# Nanobody variants against a Pseudomonas CdiI protein

Target, a CdiI immunity protein domain-containing protein from Pseudomonas (possibly a single domain): MKKEQYANLSRLLGCYFHQDWTKEFLNSNHALEEIVKCEPVSCLRDSVKEIEHLLSQSMTETDYSELMASSLGCYFEPSGENTHYSDWLSKMAIYFKSQQ

Starting nanobody, numbered sequentially: QVQLQESGGGLVQAGGSLRLSCAASGNTSNILRIGWYRQAPGKERELVASISAYGITIYADSVKGRFTISRDNAKNTVYLQMNSLKPEDTAVYYCAALLADYTGISPEEPEAYKYWGQGTQVTVSS

This is the structural model for those sequences.
């Protein structure tokens, strides 16, 4: 288990997608926009590397769910927005890259 | 703006193979998925296969084991290798691009895809 391996991603997920994240943000895109606005470019860059490593692992959606929720502290569930963890992570990486 | 150009369609006998290509141009850096959809006369467009920017694939049940989607990132091109073709595969095949800014719609739904090619006809004779 790889919390140290995904340290930047874990911090972002825990801070922005915390237990009460829906009280702060309208939807996941709103939270991602706040991350981009508030976090240094170096954090975005390092998180992209971590996301891309995660996406390179042959993981099932159940594997993603367990890692993201249990290990990385993410309270957002992509199925609530009609998407998958793999596509949501891909979207995050693409979005963060566009901000560099 | 993204432009998509399909090629590789045609007429083939049942049991044969075809390879479709979808070349993407324009602002391709925001593409999350490229998918192949098909539409037979009198039917709705349906997903055939899609592949994400990171290589994650989705296949319709009707094509699993017969079709393979792949991408060449250097050429911004997605391929659909269609083997063991059946008359039921006869349709216009469309390439479509899903951008990373999509929301609220499953990536399997054609309504999620913002850009579409003109389509290429595949006809499988018995």
């Amino acid at each position: 288990m790889k919390k140290e391996q995904y340290a930047n991603l874990s911090r972002l997920l825990g801070c922005y997608f915390h237990q009460d994240w829906t009280k702060e943000f309208l939807n996941s895109n709103h939270a991602l926009e706040e991350i981009v606005k508030c976090e240094p470019v170096s954090c975005l860059r390092d998180s992209v590397k971590e996301i891309e490593h995660l996406l390179s692992q042959s993981m099932t959606e159940t594997d993603y769910s367990e890692l993201m929720a249990s290990s990385l502290g993410c309270y957002f569930e992509p199925s609530g927005e009609n998407t998958h963890y793999s596509d949501w992570l891909s979207k995050m990486a693409i979005y963060f890259k566009s901000q560099q | 703006q993204v432009q998509l150009q399909e090629s590789g369609g045609g007429l083939v006998q049942a049991g044969g193979s075809l390879r479709l290509s979808c070349a993407a141009s324009g602002n391709t850096s925001n593409i999350l998925r490229i998918g192949w959809y098909r539409q037979a006369p009198g039917k709705e467009r349906e997903l055939v296969a899609s592949i994400s920017a990171y290589g994650i694939t989705i296949y319709a049940d009707s094509v699993k084991g017969r079709f393979t989607i792949s991408r060449d990132n250097a050429k911004n091109t997605v391929y659909l290798q269609m083997n063991s073709l059946k008359p039921e595969d006869t349709a216009v095949y469309y390439c479509a691009a899903l951008l990373a800014d999509y929301t609220g719609i499953s990536p399997e739904e054609p309504e999620a895809y913002k850009y579409w090619g003109q389509g290429t006809q595949v006809t499988v004779s018995s």

All structures and binding outcomes here are computed predictions, not measurements.

## Variant 1: p.Ile56Trp, p.Ala100Gln, p.Ser106Leu

In the starting binder, Ile56 (CDR2) rests against target Ser86. In CDR3, Ala100 meets target Ile94 and Ser106 grazes target Asn82. Predicted binding after these mutations: greatly reduced.

All three replacements add contact, with Trp56 reaching target Leu55, Met59 and Tyr64, so the contacts do not explain the loss. The starting design remains the current lead.

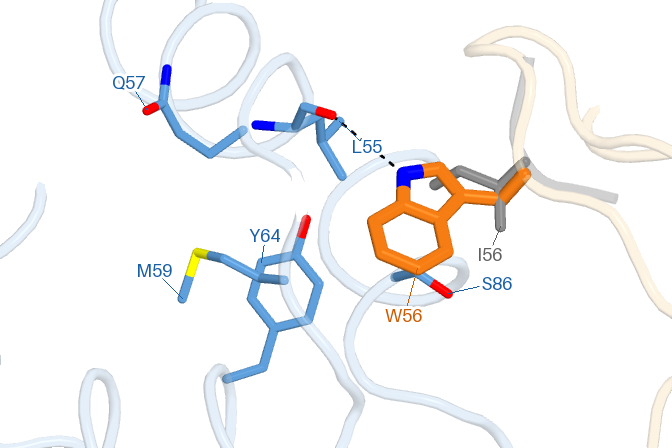
p.Ile56Trp (old side chain gray, new orange) with target Leu55, Gln57, Met59, Tyr64 and Ser86 (blue). Here and below, any dashes link polar atoms that lie close in one sampled model; the discussion ignores those that don't recur across predictions.

## Variant 2: p.Ile56His

Binder Ile56, against target Ser86, now changes alone. If we introduce histidine, we expect tighter binding.

His56 keeps that contact, leans on target Leu55 and hydrogen-bonds to target Tyr64. A compact ring with polar nitrogens probably suits this partly hydrophobic, partly polar patch. This becomes the current lead.

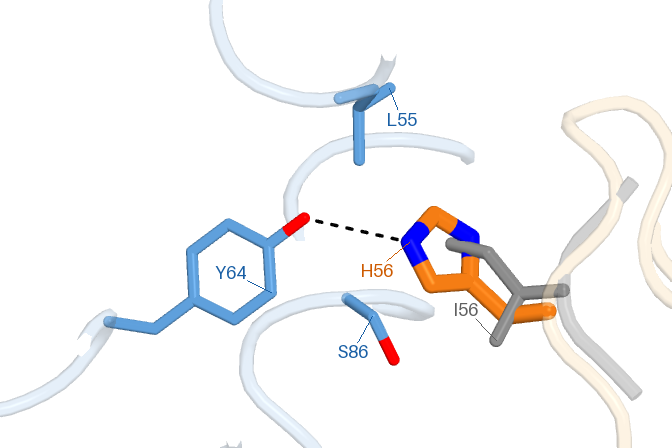
p.Ile56His with target Leu55, Tyr64 and Ser86.

## Variant 3: p.His56Pro, p.Ile105Gly

Binder His56 engages target Leu55, Tyr64 and Ser86, while Ile105 (CDR3) brushes target Asn82. The predicted binding change for this pair is a large decrease.

Pro56 only skims target Ser86, Gly105 has no stable partner, and binder Gly104 loses its backbone hydrogen bond to target Asn82. Lost histidine contacts and a floppier CDR3 could both contribute. Neither mutation is kept.

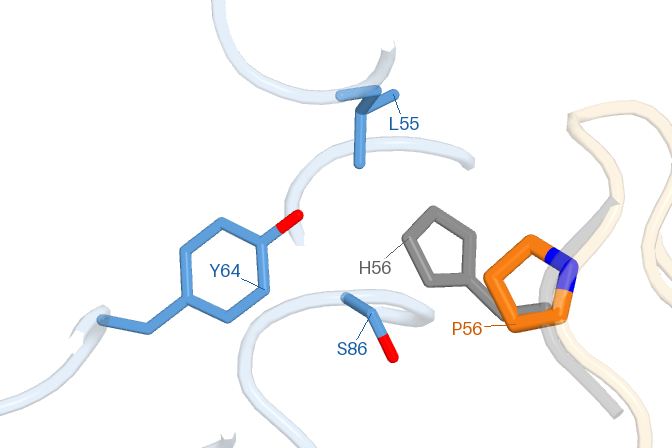
p.His56Pro with target Leu55, Tyr64 and Ser86.

## Variant 4: p.Glu108Asp

Binder Glu108 (CDR3) hydrogen-bonds to target His84. Modelled binding after shortening it: about unchanged.

Asp108 scarcely reaches that histidine, but binder Leu32 and Pro107 gain contact with target Asp87 and Thr83, respectively, perhaps compensating. The current lead stands.

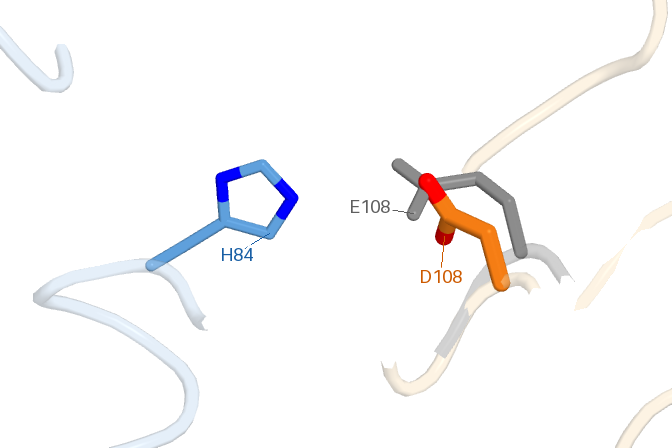
p.Glu108Asp with target His84.

## Variant 5: p.Ile58Arg, p.Ala112Gly

Neither binder Ile58 (CDR2) nor Ala112 (CDR3) consistently touches the target. With both mutations, we expect tighter binding.

Arg58 lies against target His84, hydrogen-bonds to Ser86 and forms a salt bridge with Asp87. Binder His56 adds a hydrogen bond to the target Leu55 backbone, and binder Tyr102 and Pro107 settle against target Thr83. Gly112 stays unengaged, so arginine's reach and charge are the likelier cause, though it is not tested alone. Both mutations enter the current lead.

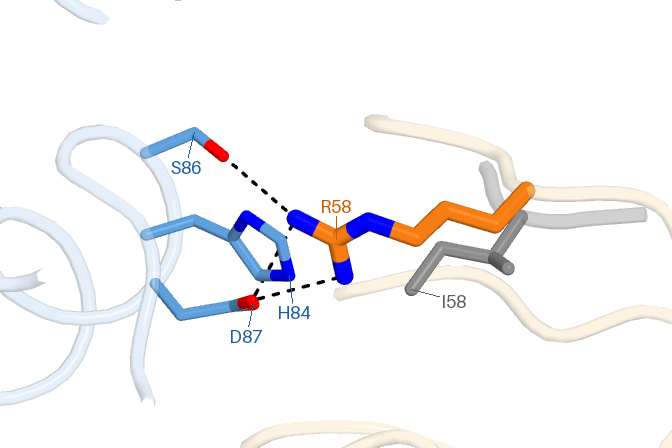
p.Ile58Arg with target His84, Ser86 and Asp87.

## Variant 6: p.Glu108Leu

Binder Glu108 now both rests on and hydrogen-bonds to target His84. The computed binding change for leucine is a decrease.

Leu108 finds no lasting contact, and binder Arg58 and Tyr102 lose their hydrogen bonds to target Ser86 and Thr83. An acidic side chain here may steady the surrounding polar network. The current lead keeps glutamate.

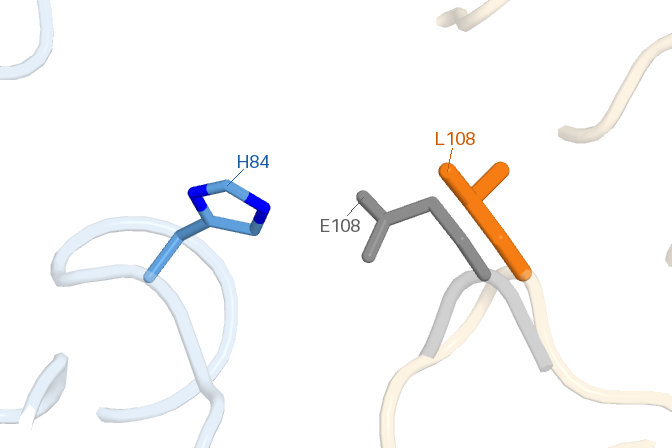
p.Glu108Leu with target His84.

## Variant 7: p.Asn30Gln, p.Glu109Leu

Binder Asn30 (CDR1) grazes target Ile94 and Ser98, and Glu109 (CDR3) has no regular partner. Predicted binding after both mutations: essentially unchanged.

The replacements behave like the originals, suggesting peripheral positions, although binder Leu32 gains contact with target Asp87. The current lead stays.

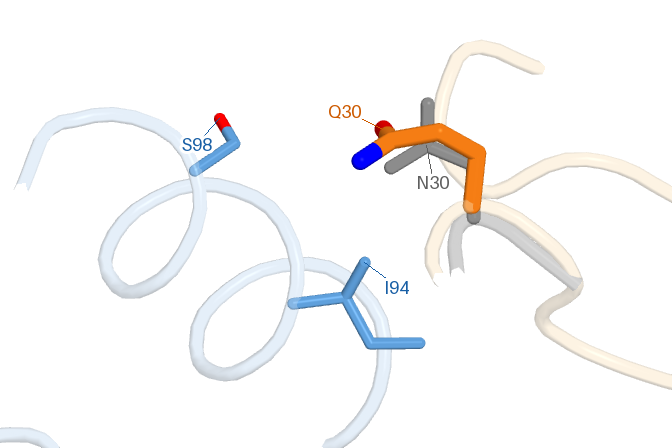
p.Asn30Gln with target Ile94 and Ser98.

## Variant 8: p.Thr28Leu, p.Asn30Gln, p.Glu108Asp

Binder Thr28 (CDR1) lacks stable contact, Asn30 brushes target Ile94 and Ser98, and Glu108 holds target His84. If we change all three, the prediction is tighter binding.

Leu28 and Gln30 add no contacts, and Asp108 keeps the hydrogen bond. Binder Leu32 gains target Asp87, as it does in neutral variants, while binder Arg58 loses its bond to target Ser86 and binder Pro107 leaves target His84. The contacts offer no clear explanation. All three mutations join the current lead.

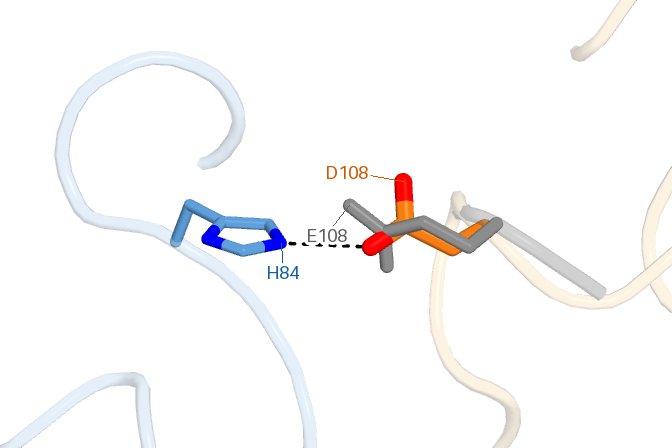
p.Glu108Asp with target His84.

## Variant 9: p.Ile31Ser, p.Tyr54Asn

Binder Ile31 (CDR1) skims target Ile94. Binder Tyr54 (CDR2) hydrogen-bonds to target Glu52 and nestles against it, Leu55, Ser90 and Ala93. The predicted binding change is a steep decrease.

No reliable bound arrangement emerges. Asparagine probably cannot cover the helical surface that the aromatic ring does, though Ser31 may contribute. Both are dropped.

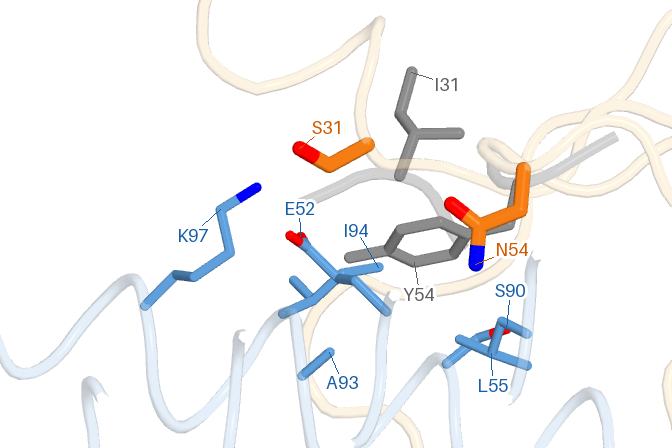
p.Tyr54Asn and p.Ile31Ser laid onto the earlier design's pose, with target Glu52, Leu55, Ser90, Ala93 and Ile94.

## Variant 10: p.Arg33Ala

Binder Arg33 (CDR1) forms a salt bridge with target Asp87. Modelled binding after truncation to alanine: sharply reduced.

Ala33 makes no steady contact, and binder Leu32 also loses target Asp87. This single mutation suggests that the charge pair matters even with binder Arg58 present. Arg33 stays.

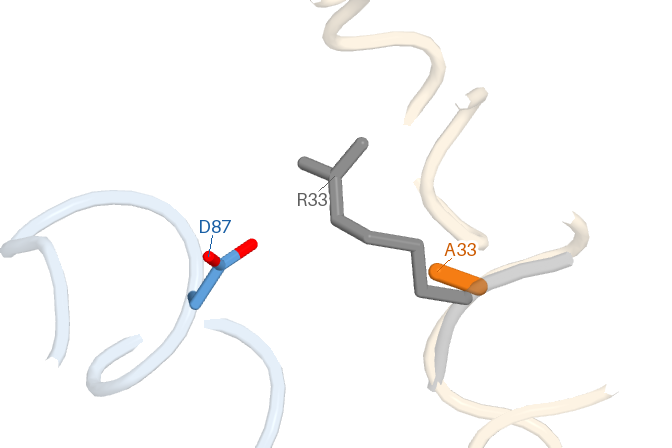
p.Arg33Ala with target Asp87.

## Variant 11: p.Tyr102Asp, p.Pro107Ile

In the binder's CDR3, Tyr102 contacts and hydrogen-bonds to target Thr83 and Lys91, the latter through a backbone bond. Binder Pro107 sits against target Thr83 and Asp87. With both replaced, we expect much looser binding.

Asp102 merely grazes target Lys91, and Ile107 keeps only target Asp87. Binder Arg58 trades its salt bridge for a hydrogen bond to target His84. Losing either the aromatic ring or proline's rigidity may unsettle the interface. Neither mutation is kept.

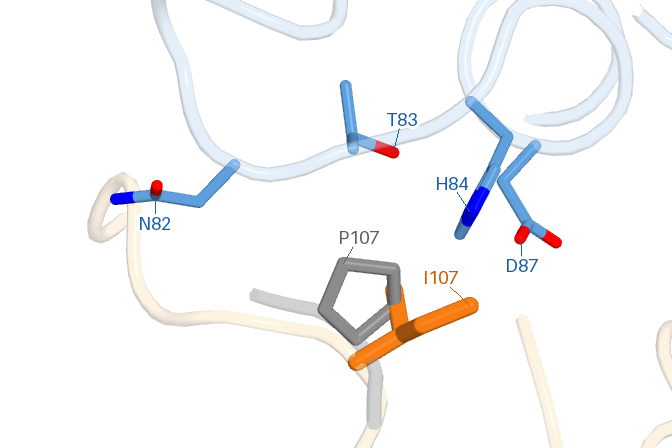
p.Pro107Ile with target Asn82, Thr83, His84 and Asp87.

## Variant 12: p.Ser29Ile, p.Ser106Gly, p.Asp108Glu

Binder Ser29 (CDR1) brushes target Ile94, Ser106 rests on target Asn82, and Asp108 hydrogen-bonds to target His84. The computed binding change is a large decrease.

Ile29 and Glu108 preserve those contacts, but Gly106 hardly reaches its partner and binder Tyr102 loses its close fit against target Thr83. Glycine may loosen CDR3, though its effect is not isolated. The current lead stands.

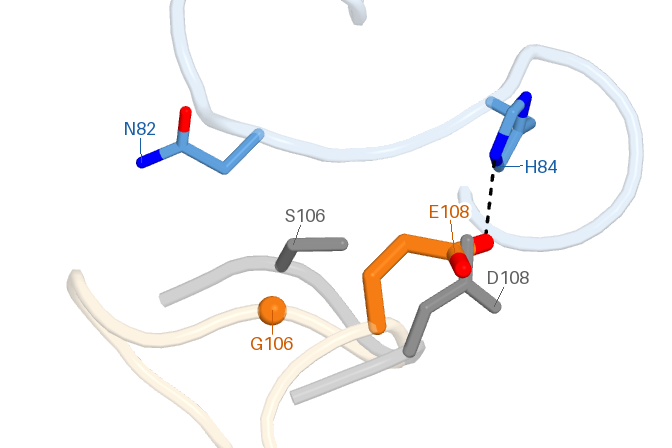
p.Asp108Glu and p.Ser106Gly with target Asn82 and His84.

## Variant 13: p.Tyr54Asn, p.His56Phe, p.Pro107Arg

Binder Tyr54 hydrogen-bonds to target Glu52, His56 bonds to target Leu55 and Tyr64, and Pro107 meets target Thr83 and Asp87. Predicted binding after these mutations: greatly reduced.

The binder cannot be placed with confidence, as in variant 9, which shares Asn54. Phenylalanine also lacks histidine's hydrogen-bonding atoms, so several causes are plausible. None of the three is kept.

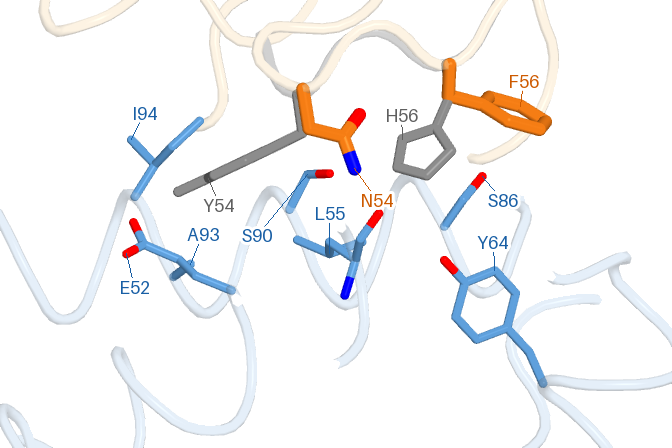
p.Tyr54Asn and p.His56Phe laid onto the earlier design's pose, with target Glu52, Leu55, Tyr64, Ser86 and Ser90.

## Variant 14: p.Ser29Asn

Binder Ser29 lightly touches target Ile94. If we introduce asparagine, we expect roughly steady binding.

Asn29 makes the same glancing contact, so this edge position seems to tolerate another small polar residue. The current lead keeps serine.

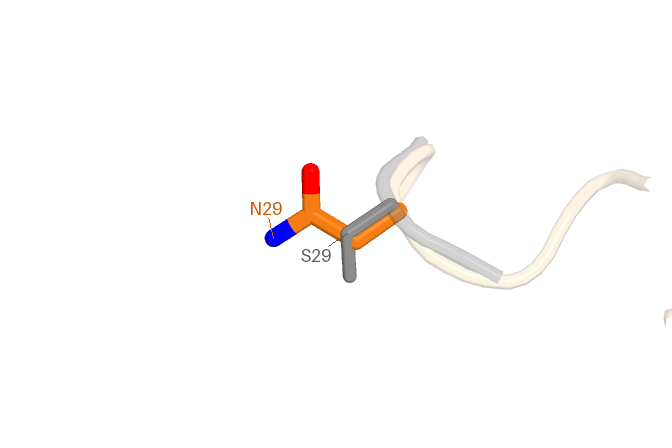
p.Ser29Asn, with no target residue near enough to draw.

## Variant 15: p.Leu32Arg

Binder Leu32 (CDR1) lies against target Asp87, Ser90 and Lys91. The predicted binding change for arginine is a large decrease.

No dependable complex is modelled. Despite the nearby acid, a long cationic side chain may crowd this helix or be repelled by target Lys91. Leucine stays.

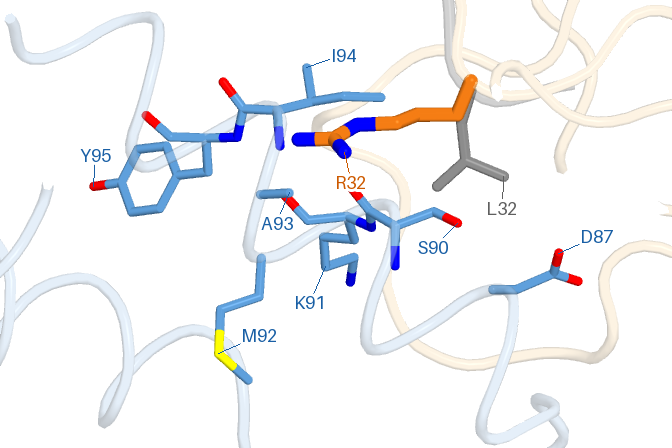
p.Leu32Arg laid onto the earlier design's pose, with target Asp87 and Ser90 through Tyr95.

## Variant 16: p.Ile31Val, p.Thr103Ile, p.Pro107Ile

Binder Ile31 grazes target Ile94, Thr103 (CDR3) grazes target Asn29, and Pro107 rests on target Thr83 and Asp87. Modelled binding after the three mutations: reduced.

Val31 changes little, Ile103 spreads over target Asn27, Asn29 and Glu81, and Ile107 meets target His84 and Asp87. As in variant 11, binder Arg58 loses its salt bridge and His56 its bond to target Leu55, which hints at the shared Ile107 without isolating it. The current lead stays.

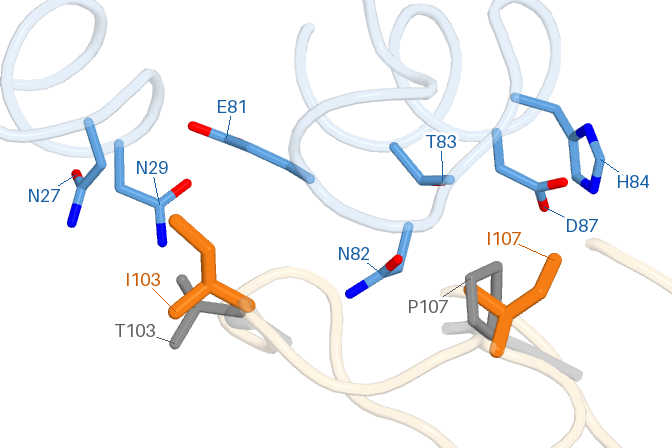
p.Pro107Ile and p.Thr103Ile with target Asn27, Asn29, Glu81 through His84, and Asp87.

## Variant 17: p.Leu32Tyr, p.Tyr102Asp, p.Pro107Ala

Binder Leu32 contacts target Asp87, Ser90 and Lys91, while binder Tyr102 and Pro107 both lean on target Thr83. If we replace all three, the prediction is much looser binding.

Tyr32 adds target Ile94, but Asp102 has only a backbone hydrogen bond to target Asn29, and Ala107 just skims target Asn82 and Asp87. Binder His56 loses its bond to target Tyr64. These losses plausibly outweigh the gains, and the variant is dropped.

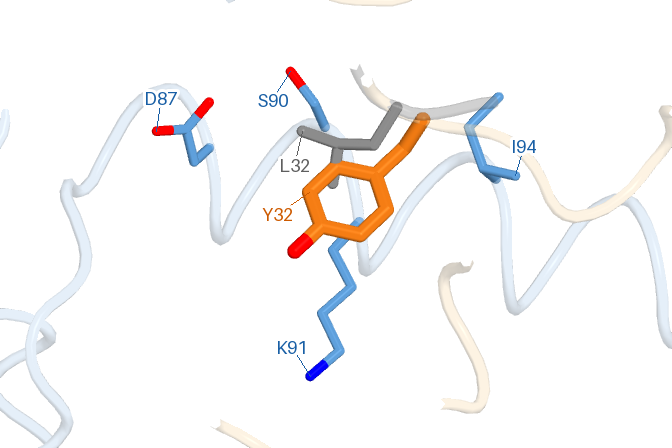
p.Leu32Tyr with target Asp87, Ser90, Lys91 and Ile94.

## Variant 18: p.Ser52Arg, p.Thr103Ser

Binder Ser52 (CDR2) lightly touches target Asp87 and Ser90, and Thr103 brushes target Asn29. The computed binding change is a steep decrease.

No trustworthy placement results. Arginine may be too large for the space serine occupies, although the two mutations are not separated. Neither is kept.

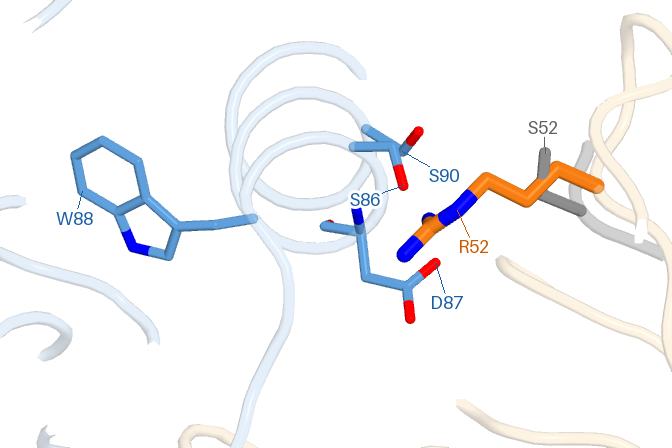
p.Ser52Arg laid onto the earlier design's pose, with target Ser86, Asp87, Trp88 and Ser90.

## Final design

The best design is variant 8, predicted to bind far better than the start. It carries p.Thr28Leu, p.Asn30Gln, p.Ile56His, p.Ile58Arg, p.Glu108Asp and p.Ala112Gly.

Final sequence: QVQLQESGGGLVQAGGSLRLSCAASGNLSQILRIGWYRQAPGKERELVASISAYGHTRYADSVKGRFTISRDNAKNTVYLQMNSLKPEDTAVYYCAALLADYTGISPDEPEGYKYWGQGTQVTVSS

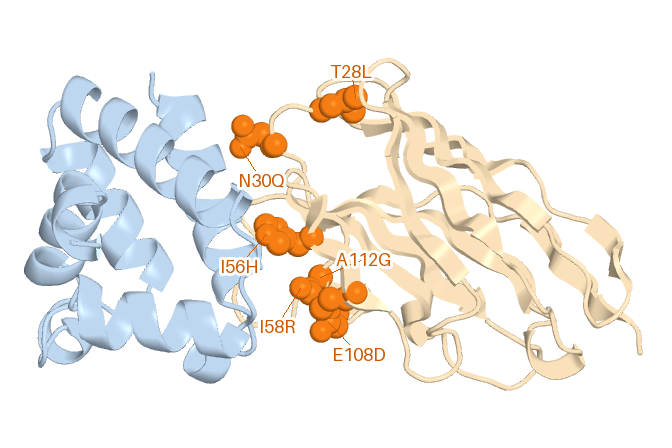
The final complex, with the target pale blue, the binder pale orange and side chains that differ from the start as orange spheres.

## What this target wants

The predictions favor binder arginines at 33 and 58, both paired with target Asp87. Along the target's helices they favor hydrophobic Leu32 and two rings that also hydrogen-bond: Tyr54 to target Glu52, and His56 to target Leu55 and Tyr64. Against the target's Asn82 to His84 loop, they favor aromatic Tyr102, small Ser106, rigid Pro107 and an acid at 108. Single mutations support the choices at 32, 33, 56 and 108, while the rest are inferred from combinations.

In the binder, the predictions disfavor alanine at 33, arginine at 32 and leucine at 108. Less certainly, they disfavor arginine at 52, glycine at 105 or 106, and replacing Tyr54, His56, Tyr102 or Pro107. Extra contact from bulkier side chains does not by itself predict tighter binding.